# A minibinder and its variants against an alpha/beta hydrolase-like protein

The starting design is a 92-residue minibinder that sets three helices against a surface made mostly of loops. Its target is a KANL3/Tex30 alpha/beta hydrolase-like domain-containing protein from unclassified Chloroflexota.

Target sequence: MKRAAVLAPGYGGTAEQPILRALASQLEPFEIASRAITFRTRGIRPSKDYVSEIEDMRTTRDALRGKGYERIALVGRSFGGRIAAFLAEREPPDALVILGHPIAPPKRPRPRDESALAAMVCPTLVVQGDRDELGPFAVLERIAAKNPRIDLVRIAGAGHDFGAREPEAVGGAARWLDSVLR

Starting binder: MPAFLDPSRSPDEQRRGAWAELDLARRRVERAGLSPALERELLELLDGAREAVNDTSNADLLLRAYEVEGPDSIAGVFRRVDDVLARQARAA

Predicted complex (target, then binder):
Amino acid sequence: MKRAAVLAPGYGGTAEQPILRALASQLEPFEIASRAITFRTRGIRPSKDYVSEIEDMRTTRDALRGKGYERIALVGRSFGGRIAAFLAEREPPDALVILGHPIAPPKRPRPRDESALAAMVCPTLVVQGDRDELGPFAVLERIAAKNPRIDLVRIAGAGHDFGAREPEAVGGAARWLDSVLR
Amino acid sequence: MPAFLDPSRSPDEQRRGAWAELDLARRRVERAGLSPALERELLELLDGAREAVNDTSNADLLLRAYEVEGPDSIAGVFRRVDDVLARQARAA
């Protein structure tokens, strides 16, 4: 069975963002192909309703389907995780992974992002630092408590940038994907 | 280079600095006595800049977001606000 993951970067990032390369390396032993993307906007000036960013991910997913991949995950870092969730809500992948979800920045609620996670029907992993100020862990706990498709993993002591805990976050995501995409 | 983008600070510290600068700019705009339409324009630009800060994944990407050119970039928004406020002060 051919398995792949589309990897989307954070704001201003490219396909070469280090955390995406790290995940791609951890997926190789599991024989899960990876395709990292660079959003045409690079997330810097997102299109209205994120139409362009969603299409960039969709196009790469479709290209992988055309190459015969039968199991395809969507994976996003930060902003890329938001886009992956928006696409996954409308067009469920075989799995969704979000590496640090900026779900509720201070004083700036994101009800669309909360609704997308609440509505998720595919296996979903959210890997989150418990000191992440852009995505308070309690917000994600509340959503995951009401949606059994969501596995929420706490990275103790980490903020939005996983820092020294990045290998823990990436390694956990890779093992989870291997299990879910069997 | 804005003080909040000091690379010796953690990404969280840099982001908090950016939030503080955006809050300050908002207060300056609200107190400047601008026409309602101009005030609304500037507050919307500041909201967009805050969304950009809130989507950054680490300090390197926040710095890159600041260096992006154009009127809707973080730096462009601050420049627009400063220009409008300077013109308002001269008219007073």

The binder's first helix lies against target Glu133 and Leu134, while its second presents acidic side chains to target Arg82, Arg108 and Arg110. The following loop reaches target Gln17 and Arg77, and the third helix covers the target loop around Tyr11. All structures and outcomes here are computed predictions, and real binding may differ.

1. What happens with p.Pro11Arg, which replaces a first-helix proline resting on target Asp161? The candidate scores below the starting design. Arginine might seem a natural partner for aspartate, but no reliable pose emerges, so the cause is unclear.

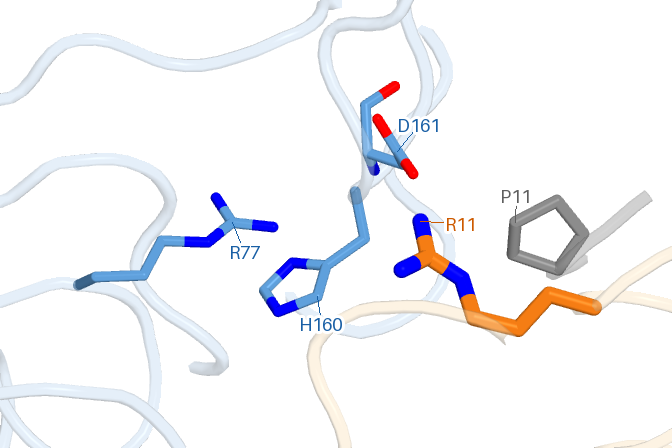
Binder p.Pro11Arg beside target Arg77, His160 and Asp161, with the old side chain gray, the new one orange and target residues blue. Dashes in these pictures mark polar contacts in a single prediction; a bond that most other predictions lack is treated as absent in the text.

2. How does p.Arg15Val fare together with p.Asn58Arg? Binder Arg15, in the first helix, lies against target Leu134, and the binder's loop residue Asn58 grazes target Gln17 and Asp161. The pair is predicted to weaken binding greatly. The binder cannot be placed with confidence, and this candidate alone cannot divide the blame.

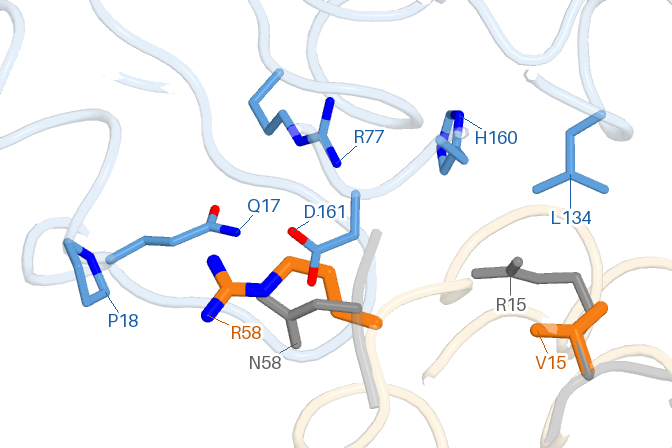
Binder p.Arg15Val and p.Asn58Arg, laid onto the earlier pose, near target Gln17, Leu134 and Asp161.

3. What does p.Asn58Arg do alone, at that light contact with target Gln17 and Asp161? The modelled interaction gets much weaker than the start's, with no dependable pose. Perhaps this loop position lacks room for a long, charged side chain.

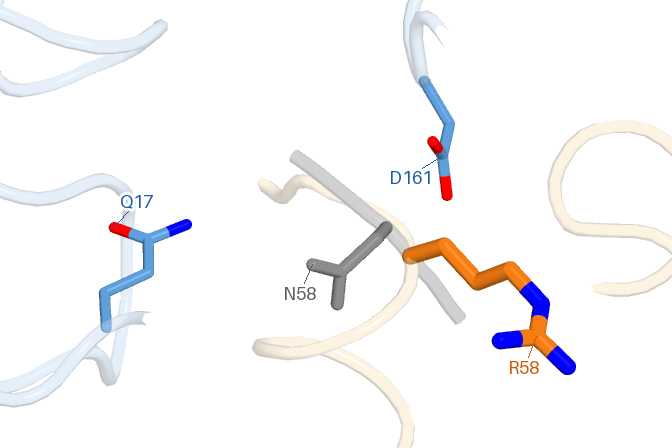
Binder p.Asn58Arg with target Gln17 and Asp161.

4. What follows from p.Asp55Gly in the second helix? The aspartate touches target Tyr11 and Phe79 and forms salt bridges with target Arg82 and Arg110. The mutation is expected to reduce affinity sharply. The new pose is uncertain, but glycine can supply neither bridge and tends to loosen helices, both plausible costs.

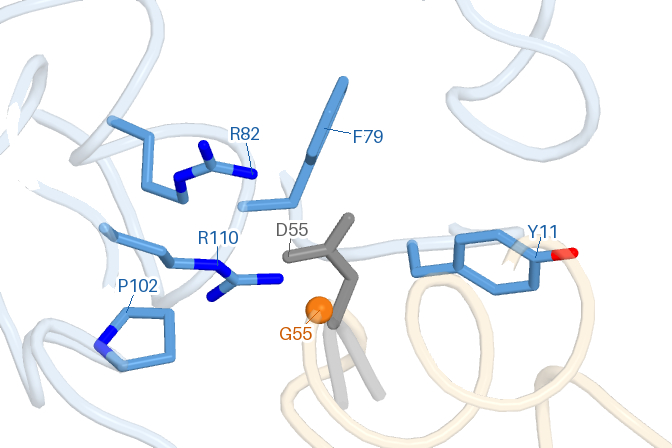
Binder p.Asp55Gly, laid onto the earlier pose, among target Tyr11, Phe79, Arg82 and Arg110.

5. What if that aspartate changes through p.Asp55Trp, alongside p.Ser57His? The binder's loop serine hydrogen-bonds to target Gln17 and has a backbone hydrogen bond with target Arg77. This candidate scores far below the start and has no trustworthy pose. Lost charge at position 55 would fit the glycine result, though either new ring could also crowd the site.

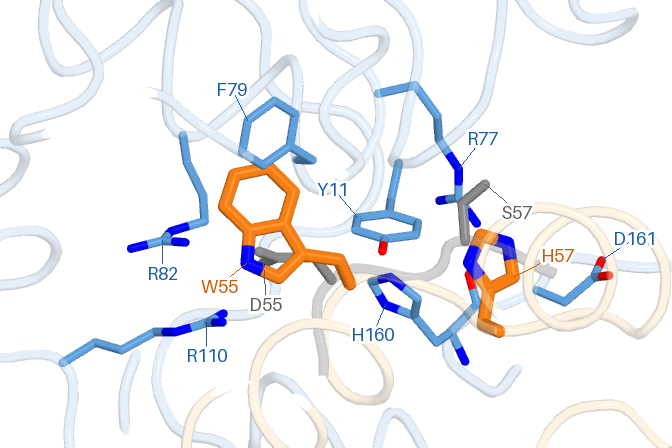
Binder p.Asp55Trp and p.Ser57His, laid onto the earlier pose, near target Tyr11, Arg77, Arg82 and Arg110.

6. How does p.Arg15Val behave by itself, replacing the arginine against target Leu134? Predicted binding is much weaker, so each mutation in the second candidate is costly alone. No pose is reliable, but short, branched valine may lack the reach this position needs.

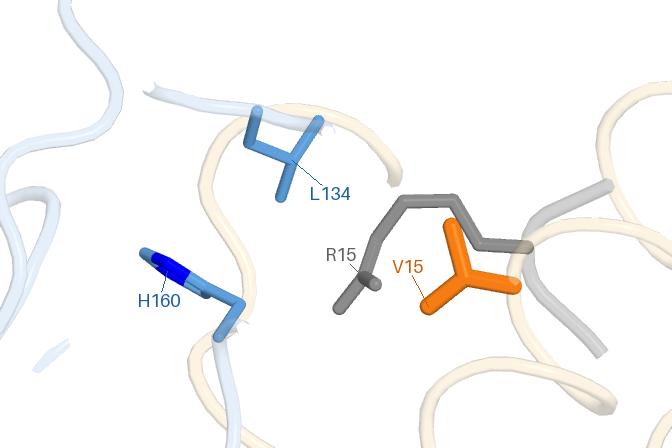
Binder p.Arg15Val with target Leu134 and His160.

7. What about its neighbor, where p.Arg16Asn replaces an arginine paired with target Glu133? The modelled interaction gets far weaker. The binder's placement is unresolved, but a shorter, neutral asparagine cannot keep the salt bridge, which likely matters.

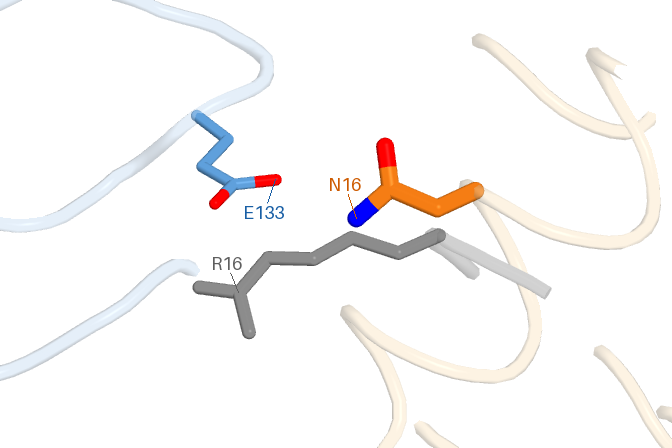
Binder p.Arg16Asn with target Glu133.

8. How does the loop take p.Ser57Gln, at the serine bonded to target Gln17 and Arg77? The mutation is expected to reduce affinity. Glutamine touches target Gly10 and Arg77 and hydrogen-bonds to the backbone of target Tyr11, but serine's bonds disappear, as do binder contacts with target Asp161 and Gly13. The longer side chain seems to fit less neatly.

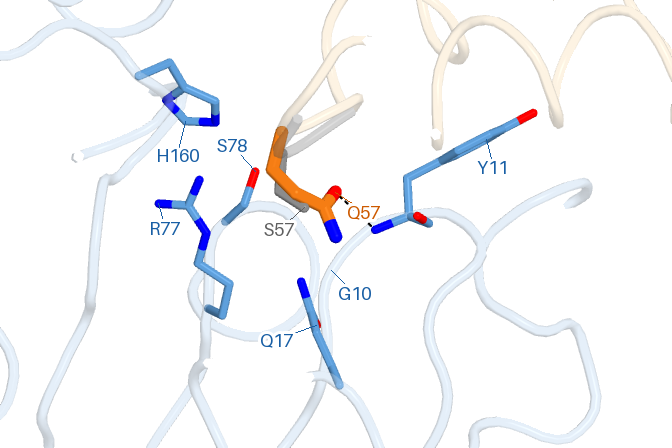
Binder p.Ser57Gln among target Gly10, Tyr11, Gln17 and Arg77.

9. What comes of combining p.Asp47Tyr and p.Asn54Asp in the second helix? Binder Asp47 forms a salt bridge with target Arg108, and binder Asn54 sits against target Pro105 and Leu134. The candidate scores below the start. Tyrosine meets target Pro105, Arg108 and the Pro106 backbone, while the new aspartate touches target His160. The pose shifts, and losing the bridge and the bond to target Gln17 may outweigh these gains, though neither mutation is isolated.

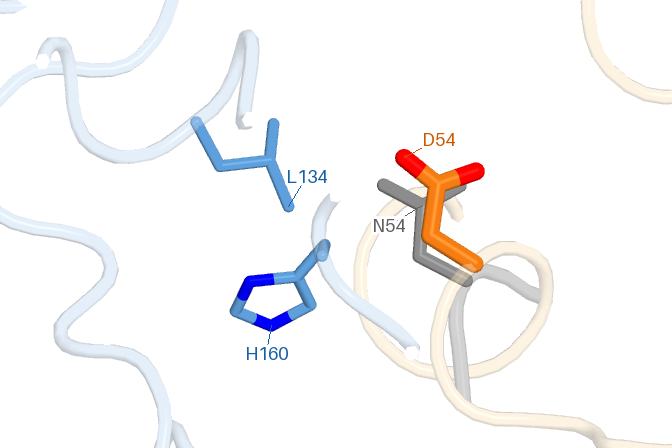
Binder p.Asn54Asp near target Leu134 and His160, with the old binder laid onto the new pose.

10. What do p.Glu51Asp and p.Ala65Val do together? The second-helix glutamate bridges target Arg108 and Arg110, and the third-helix alanine touches target Tyr11. The modelled interaction gets much stronger, and this candidate becomes the current lead. Aspartate keeps only the Arg108 bridge, valine stays on the tyrosine, and binder Leu61 gains contact with target Gly10. Snugger packing may be responsible, but neither mutation can be credited separately.

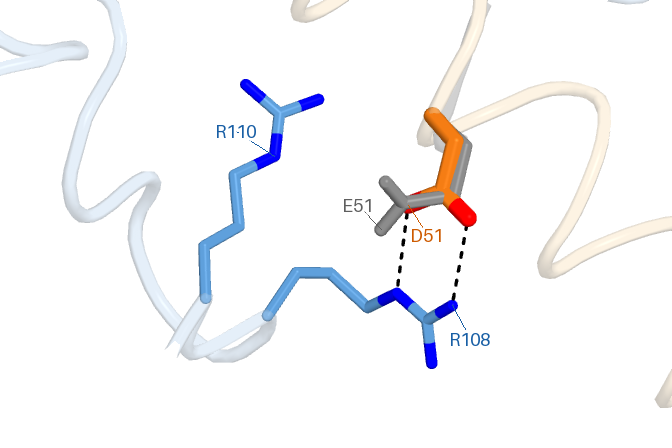
Binder p.Glu51Asp with target Arg108 and Arg110.

11. With both carried forward, what is the effect of p.Gly48Ala, where the second helix only brushes target Arg45? It is expected to enhance affinity and joins the current lead. Alanine nestles against target Ile44 and Arg45, probably filling a small gap while also steadying the helix.

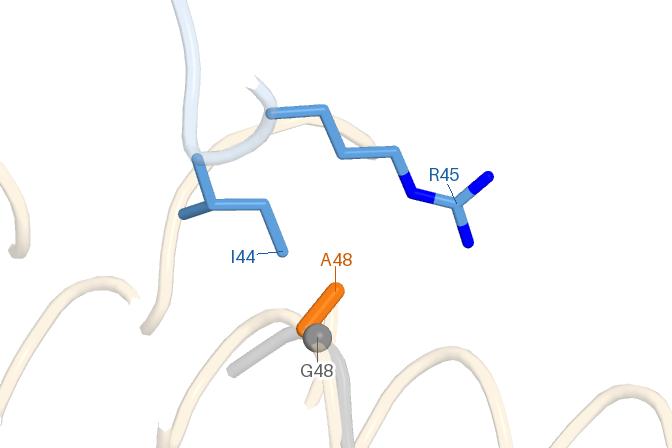
Binder p.Gly48Ala with target Ile44 and Arg45.

12. And p.Ala48Arg, replacing that alanine against target Ile44 and Arg45? The candidate scores far below the current lead. The arginine puts positive charge near target Arg45, and binder contacts with target Ile44, Gly10 and Gly12 are lost. Repulsion and bulk probably outweigh a new bridge from binder Asp72 to target Arg45.

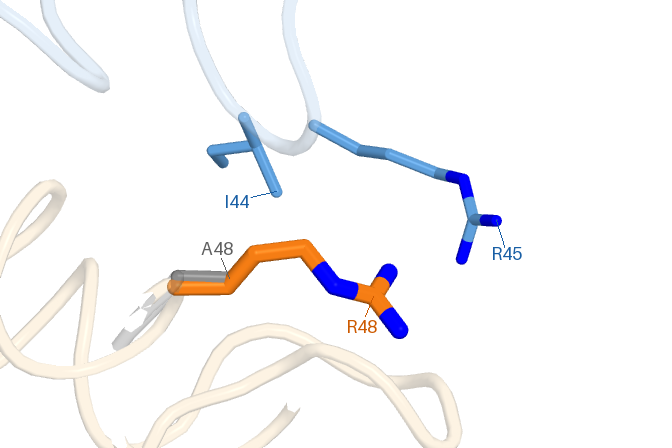
Binder p.Ala48Arg with target Ile44 and Arg45.

13. Where do p.Glu44Lys and p.Leu61Phe take the design? The second-helix glutamate skims target Arg45, while the third-helix leucine lies over target Gly10 and Gly13. Together they are predicted to weaken binding substantially. Neither new side chain holds a consistent contact, and binder Arg64 loses its hydrogen bond to the backbone of target Gly12. An ill-fitting ring or the charge reversal could be responsible.

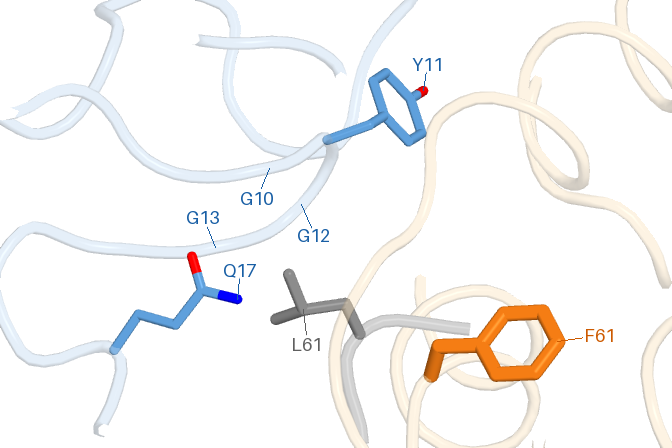
Binder p.Leu61Phe beside target Gly10, Tyr11, Gly12 and Gly13.

14. How do p.Arg15Tyr and p.Leu45Arg compare? In the current lead, binder Arg15 bridges target Glu133 and touches Leu134, while the second-helix leucine hardly reaches target Ile44 and Arg45. Expected affinity falls steeply. Tyrosine only grazes target Leu134, the new arginine finds no stable partner, and binder Ala48 and Ala52 leave target Ile44. Losing binder Arg15 probably contributes, as with valine, though both mutations may matter.

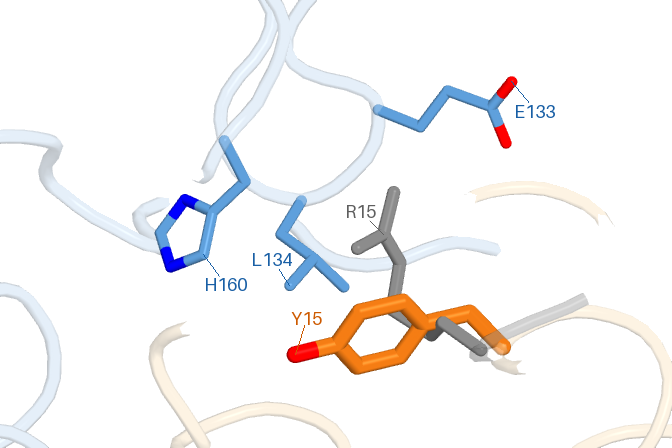
Binder p.Arg15Tyr with target Glu133, Leu134 and His160.

15. What does p.Ser57Gln do in the current lead, where serine still bonds to target Gln17 and Arg77? The modelled interaction again gets weaker. Glutamine hydrogen-bonds to target Arg77 this time, but the Gln17 bond is missing in both backgrounds, suggesting that serine's short reach suits the site.

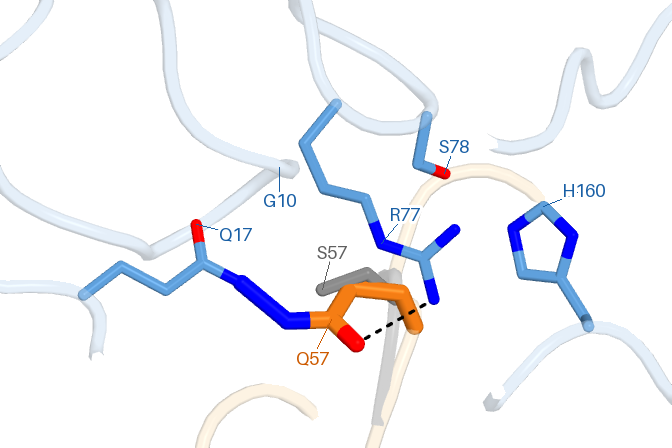
Binder p.Ser57Gln near target Gln17, Arg77 and Ser78.

16. What happens when p.Pro11Tyr replaces the binder proline on target Asp161? It is predicted to strengthen binding and is carried forward. The ring lies against both target His160 and Asp161, while binder Leu61 gains target Gly12 and binder Asp72 bridges target Arg45. Since arginine here scores below proline, the benefit probably comes from aromatic packing more than from removing proline.

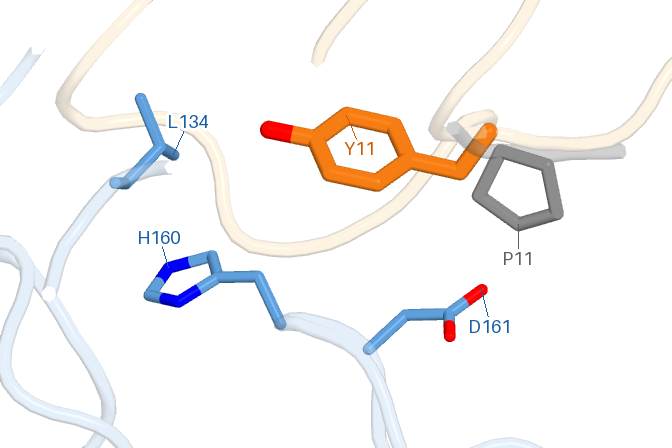
Binder p.Pro11Tyr with target Leu134, His160 and Asp161.

17. How does p.Ala49Phe fare, at a second-helix alanine just within reach of target Ile44? It scores below the current lead. Phenylalanine does settle against that isoleucine, but binder Ala48 loses its own contact there and binder Asp72 loses its bridge to target Arg45. The ring appears to displace more than it adds.

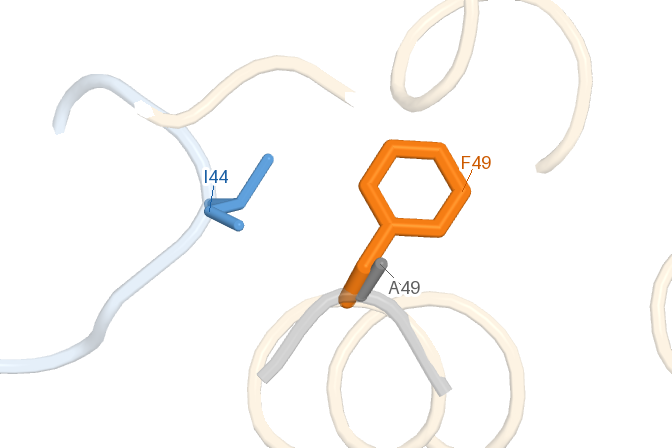
Binder p.Ala49Phe with target Ile44.

The best design of the series is candidate 16, carrying p.Pro11Tyr, p.Gly48Ala, p.Glu51Asp and p.Ala65Val. It scores far above the start, with a confidently predicted interface.

Final binder: MPAFLDPSRSYDEQRRGAWAELDLARRRVERAGLSPALERELLELLDAARDAVNDTSNADLLLRVYEVEGPDSIAGVFRRVDDVLARQARAA

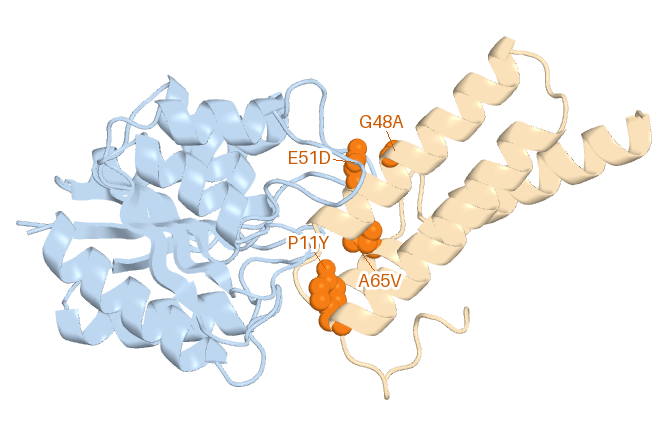
The whole final complex, with the target pale blue, the binder pale orange and side chains that differ from the start as orange spheres.

For this target, the predictions favor matched charges in two patches. Binder Arg15 and Arg16 pair with target Glu133. Binder Asp55 engages target Arg82 and Arg110, with binder Asp47 and Asp51 on target Arg108.

Around those charges, they favor carefully sized binder side chains: tyrosine at 11 against target His160 and Asp161, alanine at 48 against target Ile44, and serine at 57 by target Gln17 and Arg77. Binder Leu61 and Val65 cover the target's glycine-rich loop and its Tyr11, though neither position is tested alone. The predictions argue against removing binder Arg15, Arg16 or Asp55, placing arginine at binder positions 11, 48 or 58, and adding bulk at 49 or 57, where new contacts come at the expense of existing ones.